# Reading a nanobody interface on SoxZ

A proline sits in a strand of this bacterial SoxZ domain-containing sulphur oxidation protein, offering its nonpolar ring to a nanobody whose CDR1 and CDR3 loops meet there.

Target sequence: MKIRVPSSIKKGEEFQVRALVVHPMEIISRDKAGKMIEKNYNFVHTVSAAFNGKEIMRGEMTQSISANPTISFPMVAAEPGKLVITFEDTTGAKHSGSVDIKF

Starting nanobody: QVQLVESGGGLVQAGGSLRLSCAASGFTISSVDPAWFRRAPGKEREFVAAIRPRGGTTFYTDSVKGRFTISRDHAKNTVSLQMNSLRPEDTAVYYCAAVQILGGSGLSLIAFYWGQGTRVTVSA

Backbone model:
């Protein structure tokens, strides 16, 4: 997982967090009538962010997302700390990474 | 704190109109692709409308095209949904969301901030 934040972050000011997870994002296989024919479907369905141990964001993905998804969301920090981003997939696996937020 | 607060819900007769509003705080609404979702009783939450921050490109689910209009006001940091020609099947809790539209031939998105919802009831 790769997490990017601006090089200059000011206390109380909005900034963008960008995260990339390496994941196949296997979509539902469909027959020519559009019916699901593949049961081994594996995609990231949930992303969450915790700052200094407190959840600040919980996101839901649609099943049409391409492999290696990149997300971007706005955040505000009132203090320095550790941002942990976790992706959870339909197999129950969790993919985590972290970055330090400094002023 | 990041927060989305919906307003404007209520009871309306079929054929009527309502305007929903969503105020964002803790972030700038143009930093995301603001969207509306709805959840009808006993159903899953479904996409209704979204608007891109630049260029104003809009997206609508088929059942609301021509009846609903999404708009935003950067100065007020709000997104709105004008709902005209309302039908009983539009009855739902409506949610404002901060999303990222990811592209593709179908609408792909991630919704990462949600409001608490506002109830719309459309009577026959």
């Amino acid at each position: 997982m790769k997490i990017r934040v601006p090089s200059s972050i000011k206390k109380g000011e909005e900034f963008q967090v960008r995260a990339l997870v390496v994941h196949p994002m296997e979509i539902i296989s469909r027959d020519k009538a559009g019916k699901m024919i593949e049961k081994n479907y594996n995609f990231v369905h949930t992303v969450s962010a915790a700052f200094n141990g407190k959840e600040i964001m919980r996101g839901e993905m649609t099943q049409s997302i391409s492999a290696n998804p990149t997300i971007s969301f706005p955040m505000v920090a009132a203090e320095p700390g550790k941002l942990v981003i976790t992706f959870e997939d339909t197999t129950g696996a969790k993919h985590s990474g972290s970055v330090d937020i400094k002023f | 704190q990041v927060q989305l607060v919906e307003s404007g819900g209520g009871l309306v007769q079929a054929g009527g109109s309502l305007r929903l509003s969503c105020a964002a705080s803790g972030f700038t609404i143009s930093s995301v692709d603001p969207a509306w979702f709805r959840r009808a009783p006993g159903k899953e939450r479904e996409f209704v409308a979204a608007i891109r921050p630049r260029g104003g490109t809009t997206f609508y689910t088929d059942s609301v095209k021509g009846r609903f209009t999404i708009s935003r006001d950067h100065a007020k940091n709000t997104v709105s949904l004008q709902m005209n020609s309302l039908r009983p099947e539009d009855t739902a809790v409506y949610y404002c969301a901060a999303v990222q539209i990811l592209g593709g031939s179908g609408l792909s998105l991630i919704a990462f901030y949600w409001g608490q919802g506002t109830r719309v009831t459309v009577s026959a």

All structures and binding effects here are computed, and would need confirming by experiment. Numbering runs sequentially along each chain, and residues belong to the nanobody unless assigned to the target. Each step is compared with the parent, the best design so far.

## 1. L109M

L109 in CDR3 rests against target T62, and their backbones share a hydrogen bond. What does L109M do?

Predicted affinity is about the same, so the parent stays. Methionine keeps these contacts and adds a backbone hydrogen bond to target T62, suggesting that either aliphatic chain serves similarly.

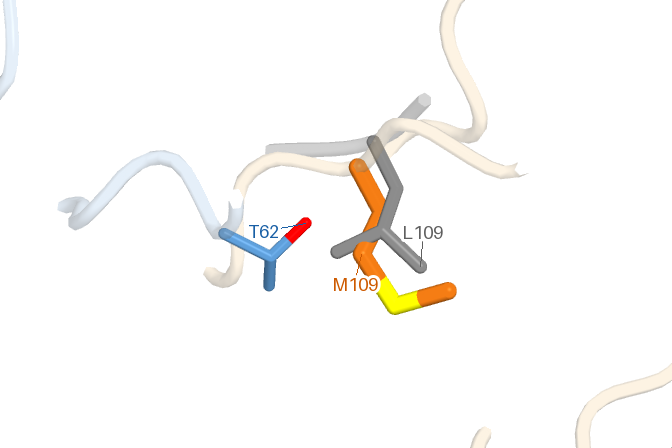
L109M is shown beside target T62, with the old side chain gray, the new one orange and the target blue. These views use one predicted model apiece and draw its polar contacts as dashes; the text counts only contacts that most of the models share.

## 2. L102I

L102 lies against target I65. Does moving its branch point with L102I matter?

The modelled interface holds level, and leucine stays. Isoleucine meets the same nonpolar partner, and Q100 loses its hydrogen bond to the target's T70 backbone at little apparent cost.

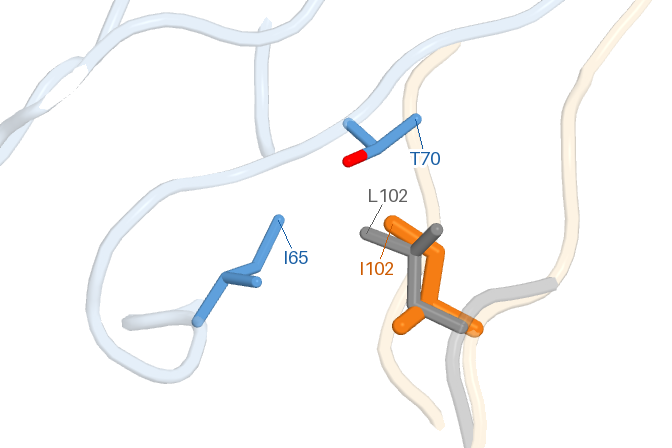
L102I is shown with target I65 and T70.

## 3. L109Y

How does L109Y fare, placing a ring where leucine touches target T62?

The variant is predicted to bind far more tightly and becomes the parent. Y109 adds a backbone hydrogen bond to target T62, and S108 gains a hydrogen bond to target S64. Methionine made the same backbone addition without benefit, so the ring may help by settling the loop.

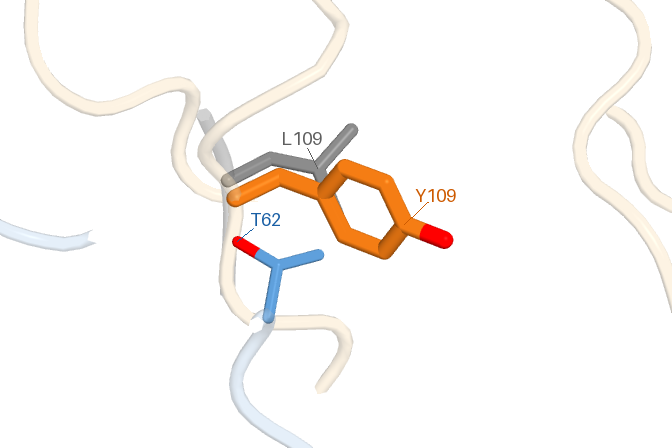
L109Y is shown beside target T62.

## 4. G26H

G26 in CDR1 only grazes target V76. What comes of adding a side chain with G26H?

Predicted affinity hardly moves, and the parent stands. Histidine settles against target V76 while S31 loses contact with target P74, changes that may offset each other.

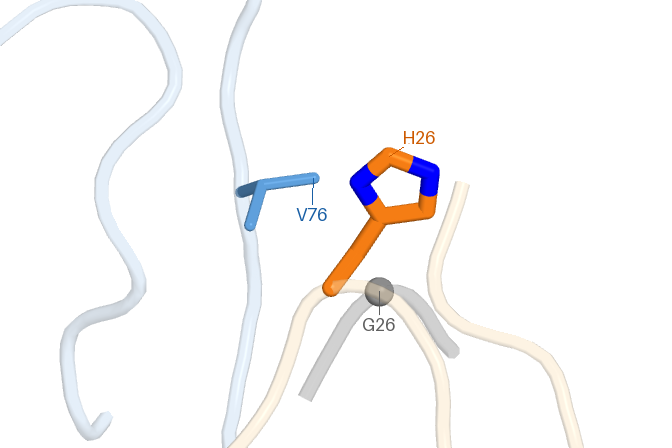
G26H is shown near target V76.

## 5. Q100S, L102G and S108G

Q100 hydrogen-bonds to the target backbone at T70 and S72, L102 touches target I65, and S108 bonds to target S64. What follows from Q100S, L102G and S108G together?

The modelled interface deteriorates, so none is kept. S100 still reaches target I71 and S72, the glycines merely skim the surface, and framework R45 loses its salt bridge to target E60. Lost packing and a floppier loop are plausible causes, though no single substitution can be blamed.

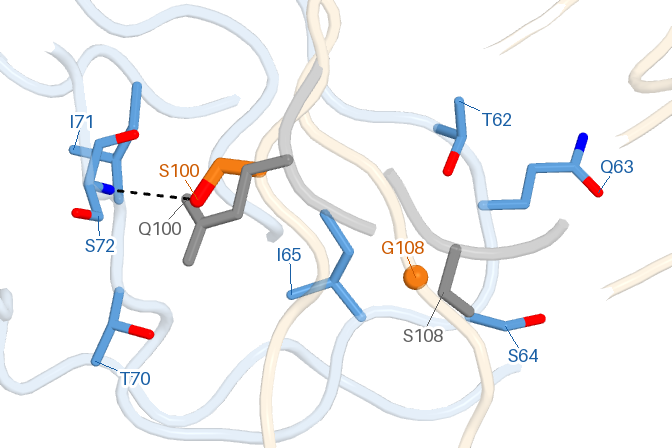
Q100S and S108G are shown with target T62 to I65 and T70 to S72.

## 6. F112R

F112 nestles among target M57, F73 and P74. How does the site respond to F112R?

Predicted affinity is much lower, and phenylalanine stays. No reliable bound arrangement emerges, probably because a charged side chain is poorly solvated in this nonpolar patch.

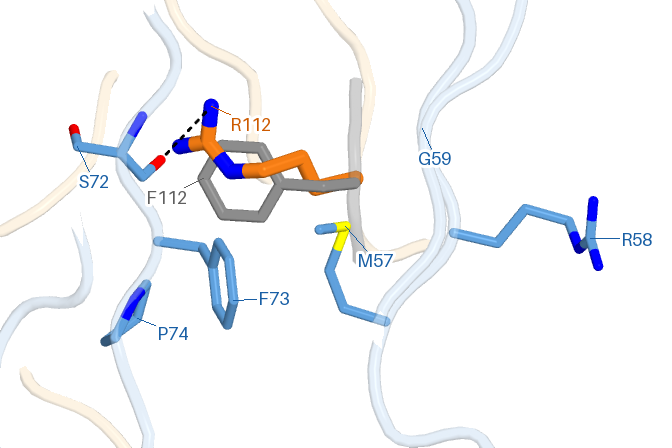
F112R is shown with target residues including M57, F73 and P74.

## 7. A111E

A111 pairs its backbone with that of target E60. What happens with A111E?

The variant is predicted to bind much more weakly and is set aside. Glutamate touches target T62, but the backbone pairing disappears, as do Y113's contacts with target P74. Extra bulk and repulsion from target E60 may push the chains out of alignment.

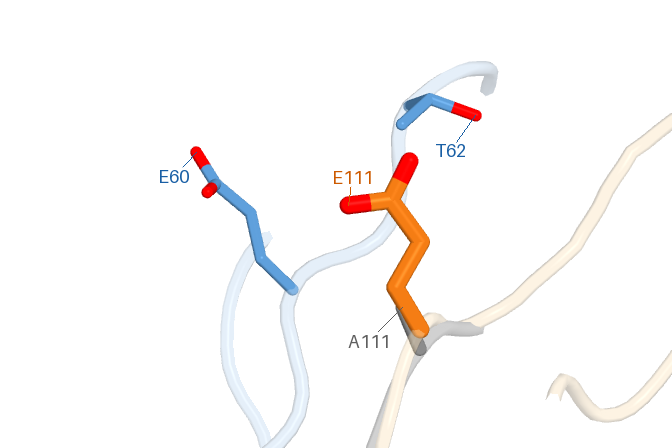
A111E is shown with target E60 and T62.

## 8. Y109W

Y109 holds target T62 through packing and backbone hydrogen bonds. What does the larger ring of Y109W bring?

Predicted affinity is essentially unchanged, so tyrosine remains. Tryptophan preserves those contacts and also reaches target E60. Either aromatic ring seems adequate here.

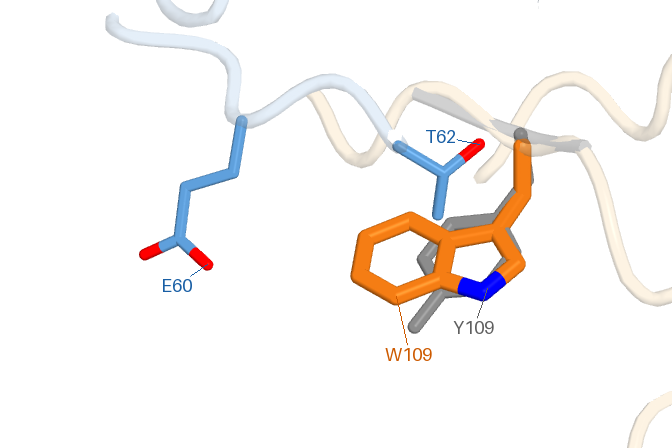
Y109W is shown with target E60 and T62.

## 9. F27E

In the parent, F27 leans on target P74. What is the effect of F27E?

The modelled interface deteriorates sharply, and F27 is retained. Glutamate finds no lasting partner, and T28 loses its hydrogen bonds to target E14. A carboxylate is probably a poor cover for the proline ring, and may also repel the target's glutamate.

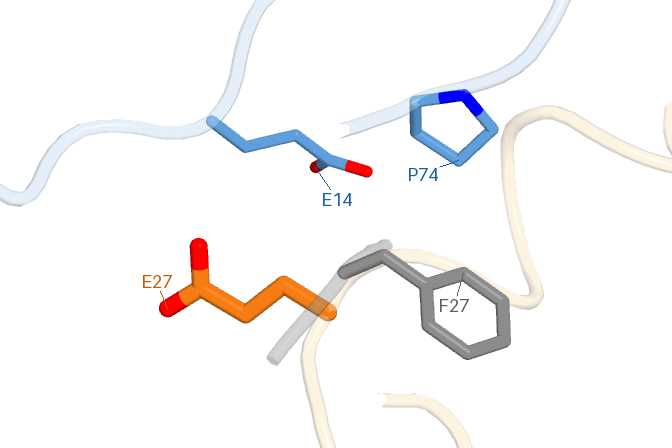
F27E is shown with target E14 and P74.

## 10. Q100T

Q100 lies along target I71 and S72, bonding to the target backbone at T70 and S72. How does Q100T compare?

Predicted affinity is far lower, so glutamine stays. Threonine retains only the bond to target S72. Its short, branched side chain probably cannot stretch along the strand as glutamine does.

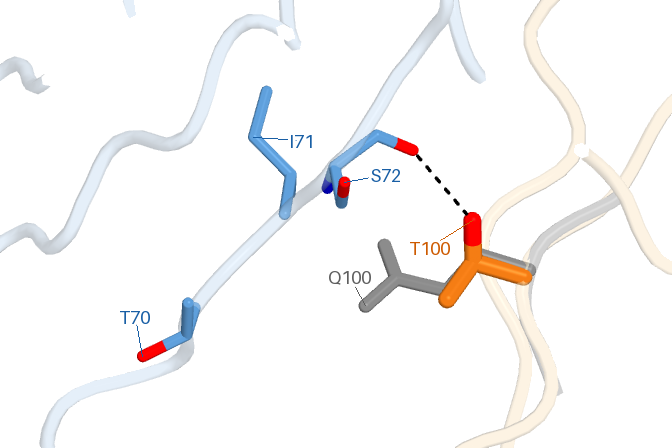
Q100T is shown with target T70, I71 and S72.

## 11. F27Y

F27Y adds a hydroxyl to the ring that covers target P74. Does that make a difference?

The variant is predicted to bind about as tightly, and the parent is unchanged. Tyrosine still covers the proline, suggesting that the ring is the useful feature.

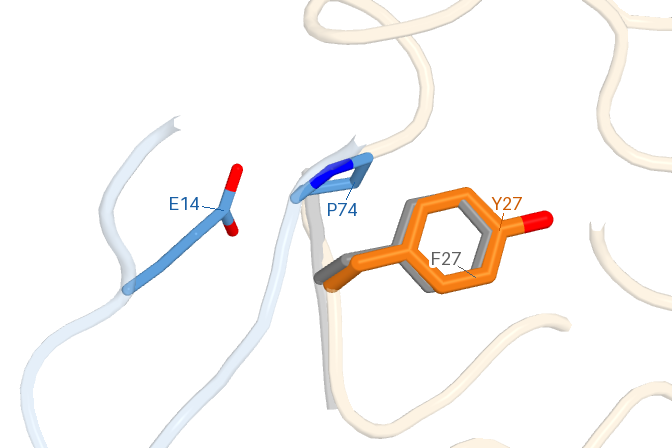
F27Y is shown with target E14 and P74.

## 12. Y113P

Y113 touches target M57 and P74 and hydrogen-bonds to the latter's backbone. Where does Y113P lead?

It leads to much lower predicted affinity and is dropped. The nanobody cannot be placed on the target with confidence. Proline removes the aromatic ring and constrains the backbone, and either could be responsible.

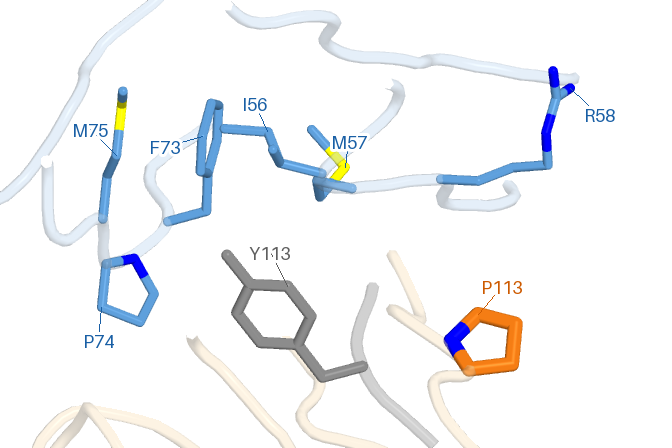
Y113P is shown with target residues including M57, F73 and P74.

## 13. I110T

I110 sits against the target's nonpolar V47, M61 and I71. What results from the smaller, more polar side chain of I110T?

The modelled interface improves, making this the new parent. Threonine exchanges target V47 for G59 and keeps the other partners, while F112 gains contact with target I71. A smaller branched residue may let the loop seat more comfortably.

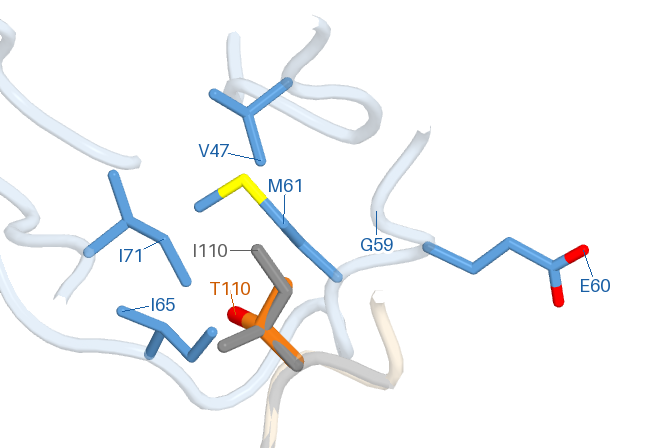
I110T is shown with target residues including V47, G59, M61 and I71.

## 14. V32L, S108N and T110V

V32 touches target P74, S108 engages target S64 and I65, and T110 meets target G59, M61 and I71. What do V32L, S108N and T110V do together?

Predicted affinity is higher, and all three carry forward. L32 stays on target P74, V110 keeps target G59 and M61, and N108 hydrogen-bonds to target T62 and the target backbone at S64 and I65. The G103 and G104 backbones now bond to target S66, although F112 and Y113 leave target P74. The wider hydrogen-bond network may explain the gain, but individual contributions cannot be separated.

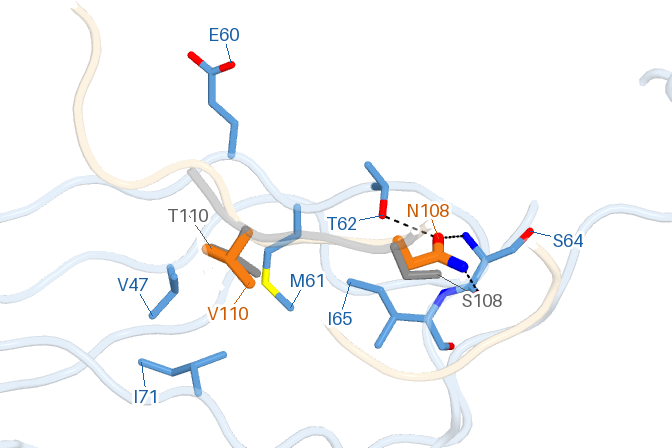
S108N and T110V are shown with target residues including M61, T62, S64 and I65.

## 15. Y109L

Y109 still lies against target T62 and bonds to it through the backbone. What does restoring leucine with Y109L do in this setting?

The variant is predicted to bind far more weakly, so tyrosine stays. Leucine touches target T62 without hydrogen bonding, and G103, G104 and S105 lose their bonds to the target loop. This supports the idea that a ring at 109 helps organize CDR3.

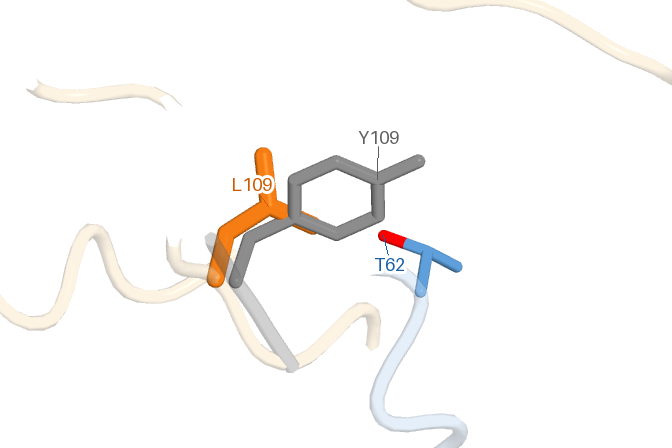
Y109L is shown beside target T62.

## 16. L32V, G104D and L107Y

L32 contacts target P74, the G104 backbone bonds to target S66, and L107 just brushes target T62. How do L32V, G104D and L107Y fare?

Predicted affinity is lower, and the parent is kept. V32 maintains its contact and the Y107 backbone bonds to target T62, but positions 103 to 105 lose their hydrogen bonds to the target. The turn may need glycine's flexibility, though this combination cannot establish that.

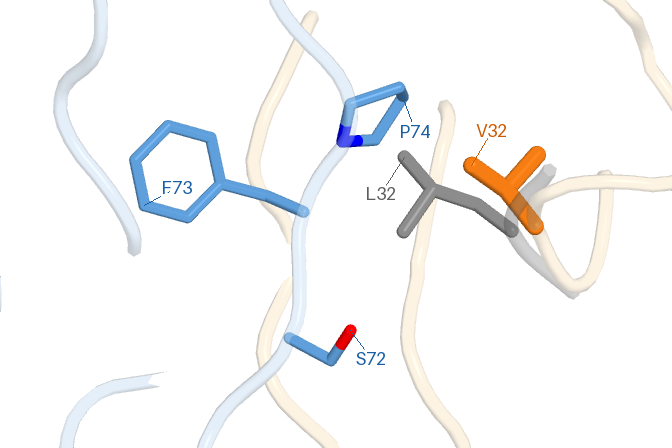
L32V is shown with target S72, F73 and P74.

## 17. L102W

L102 rests on target I65. What happens when L102W enlarges it?

The modelled interface deteriorates, so leucine remains. Tryptophan reaches target I71 as well, but G103 and G104 let go of target S66. The bulky ring may gain its contact by displacing the adjacent turn.

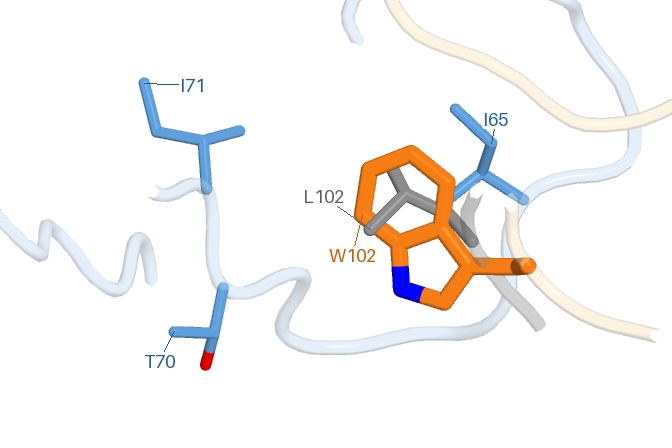
L102W is shown with target I65, T70 and I71.

## 18. G104S, N108R and Y109W

G104 bonds to target S66, N108 to target T62, S64 and I65, and Y109 to target T62. What is the joint effect of G104S, N108R and Y109W?

The variant is predicted to bind more weakly and is not adopted. S104 has no stable partner, R108 hydrogen-bonds only to the target's S64 backbone, and W109 keeps tyrosine's contacts. Since Y109W alone is neutral in an earlier parent, suspicion falls on the other two substitutions.

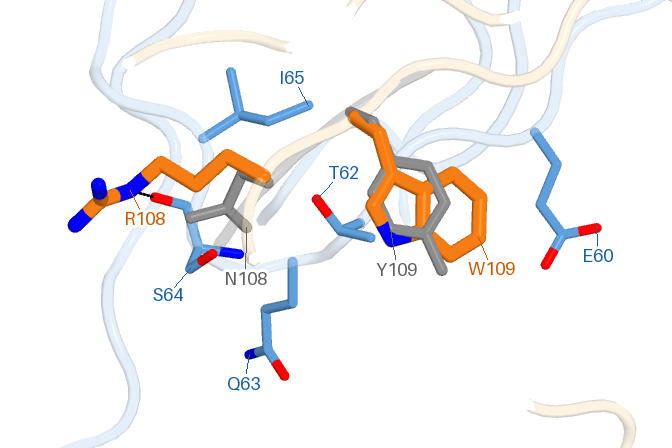
N108R and Y109W are shown with target E60 and T62 to I65.

## What the target wants

The best design comes from step 14. It carries V32L, S108N, L109Y and I110V relative to the start, and is predicted to bind far more tightly, with a confidently modelled interface.

Final nanobody: QVQLVESGGGLVQAGGSLRLSCAASGFTISSLDPAWFRRAPGKEREFVAAIRPRGGTTFYTDSVKGRFTISRDHAKNTVSLQMNSLRPEDTAVYYCAAVQILGGSGLNYVAFYWGQGTRVTVSA

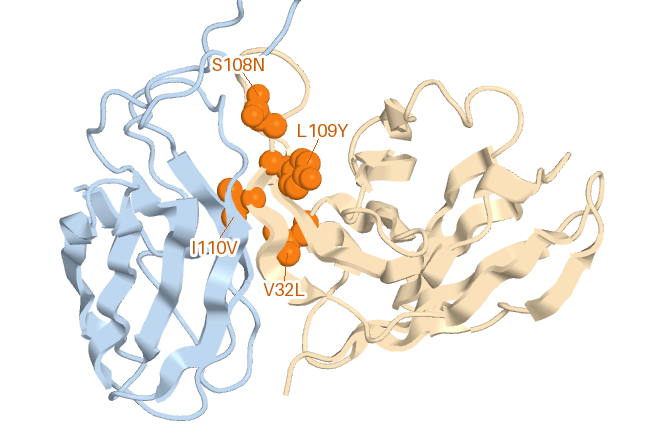
The final complex is shown with the target pale blue, the nanobody pale orange and side chains that differ from the start as orange spheres.

The predictions favor a CDR3 whose backbone pairs with target E60, T62, S64 and S66. They support an aromatic ring at 109, glutamine's reach at 100, a small residue at 111 and phenylalanine at 112 against target M57 and F73. Position 110 appears to suit compact threonine or valine, and 102 a medium aliphatic chain. N108 and G104 look useful, though the evidence comes only from combined substitutions. In CDR1, the predictions favor a ring at 27 over target P74, with T28 and S31 bonding to target E14.

They disfavor glutamate at 27 or 111, arginine at 112, proline in place of Y113, a shortened side chain at 100 and tryptophan at 102. Added contacts alone do not ensure higher predicted affinity, especially when they come at the expense of backbone pairing.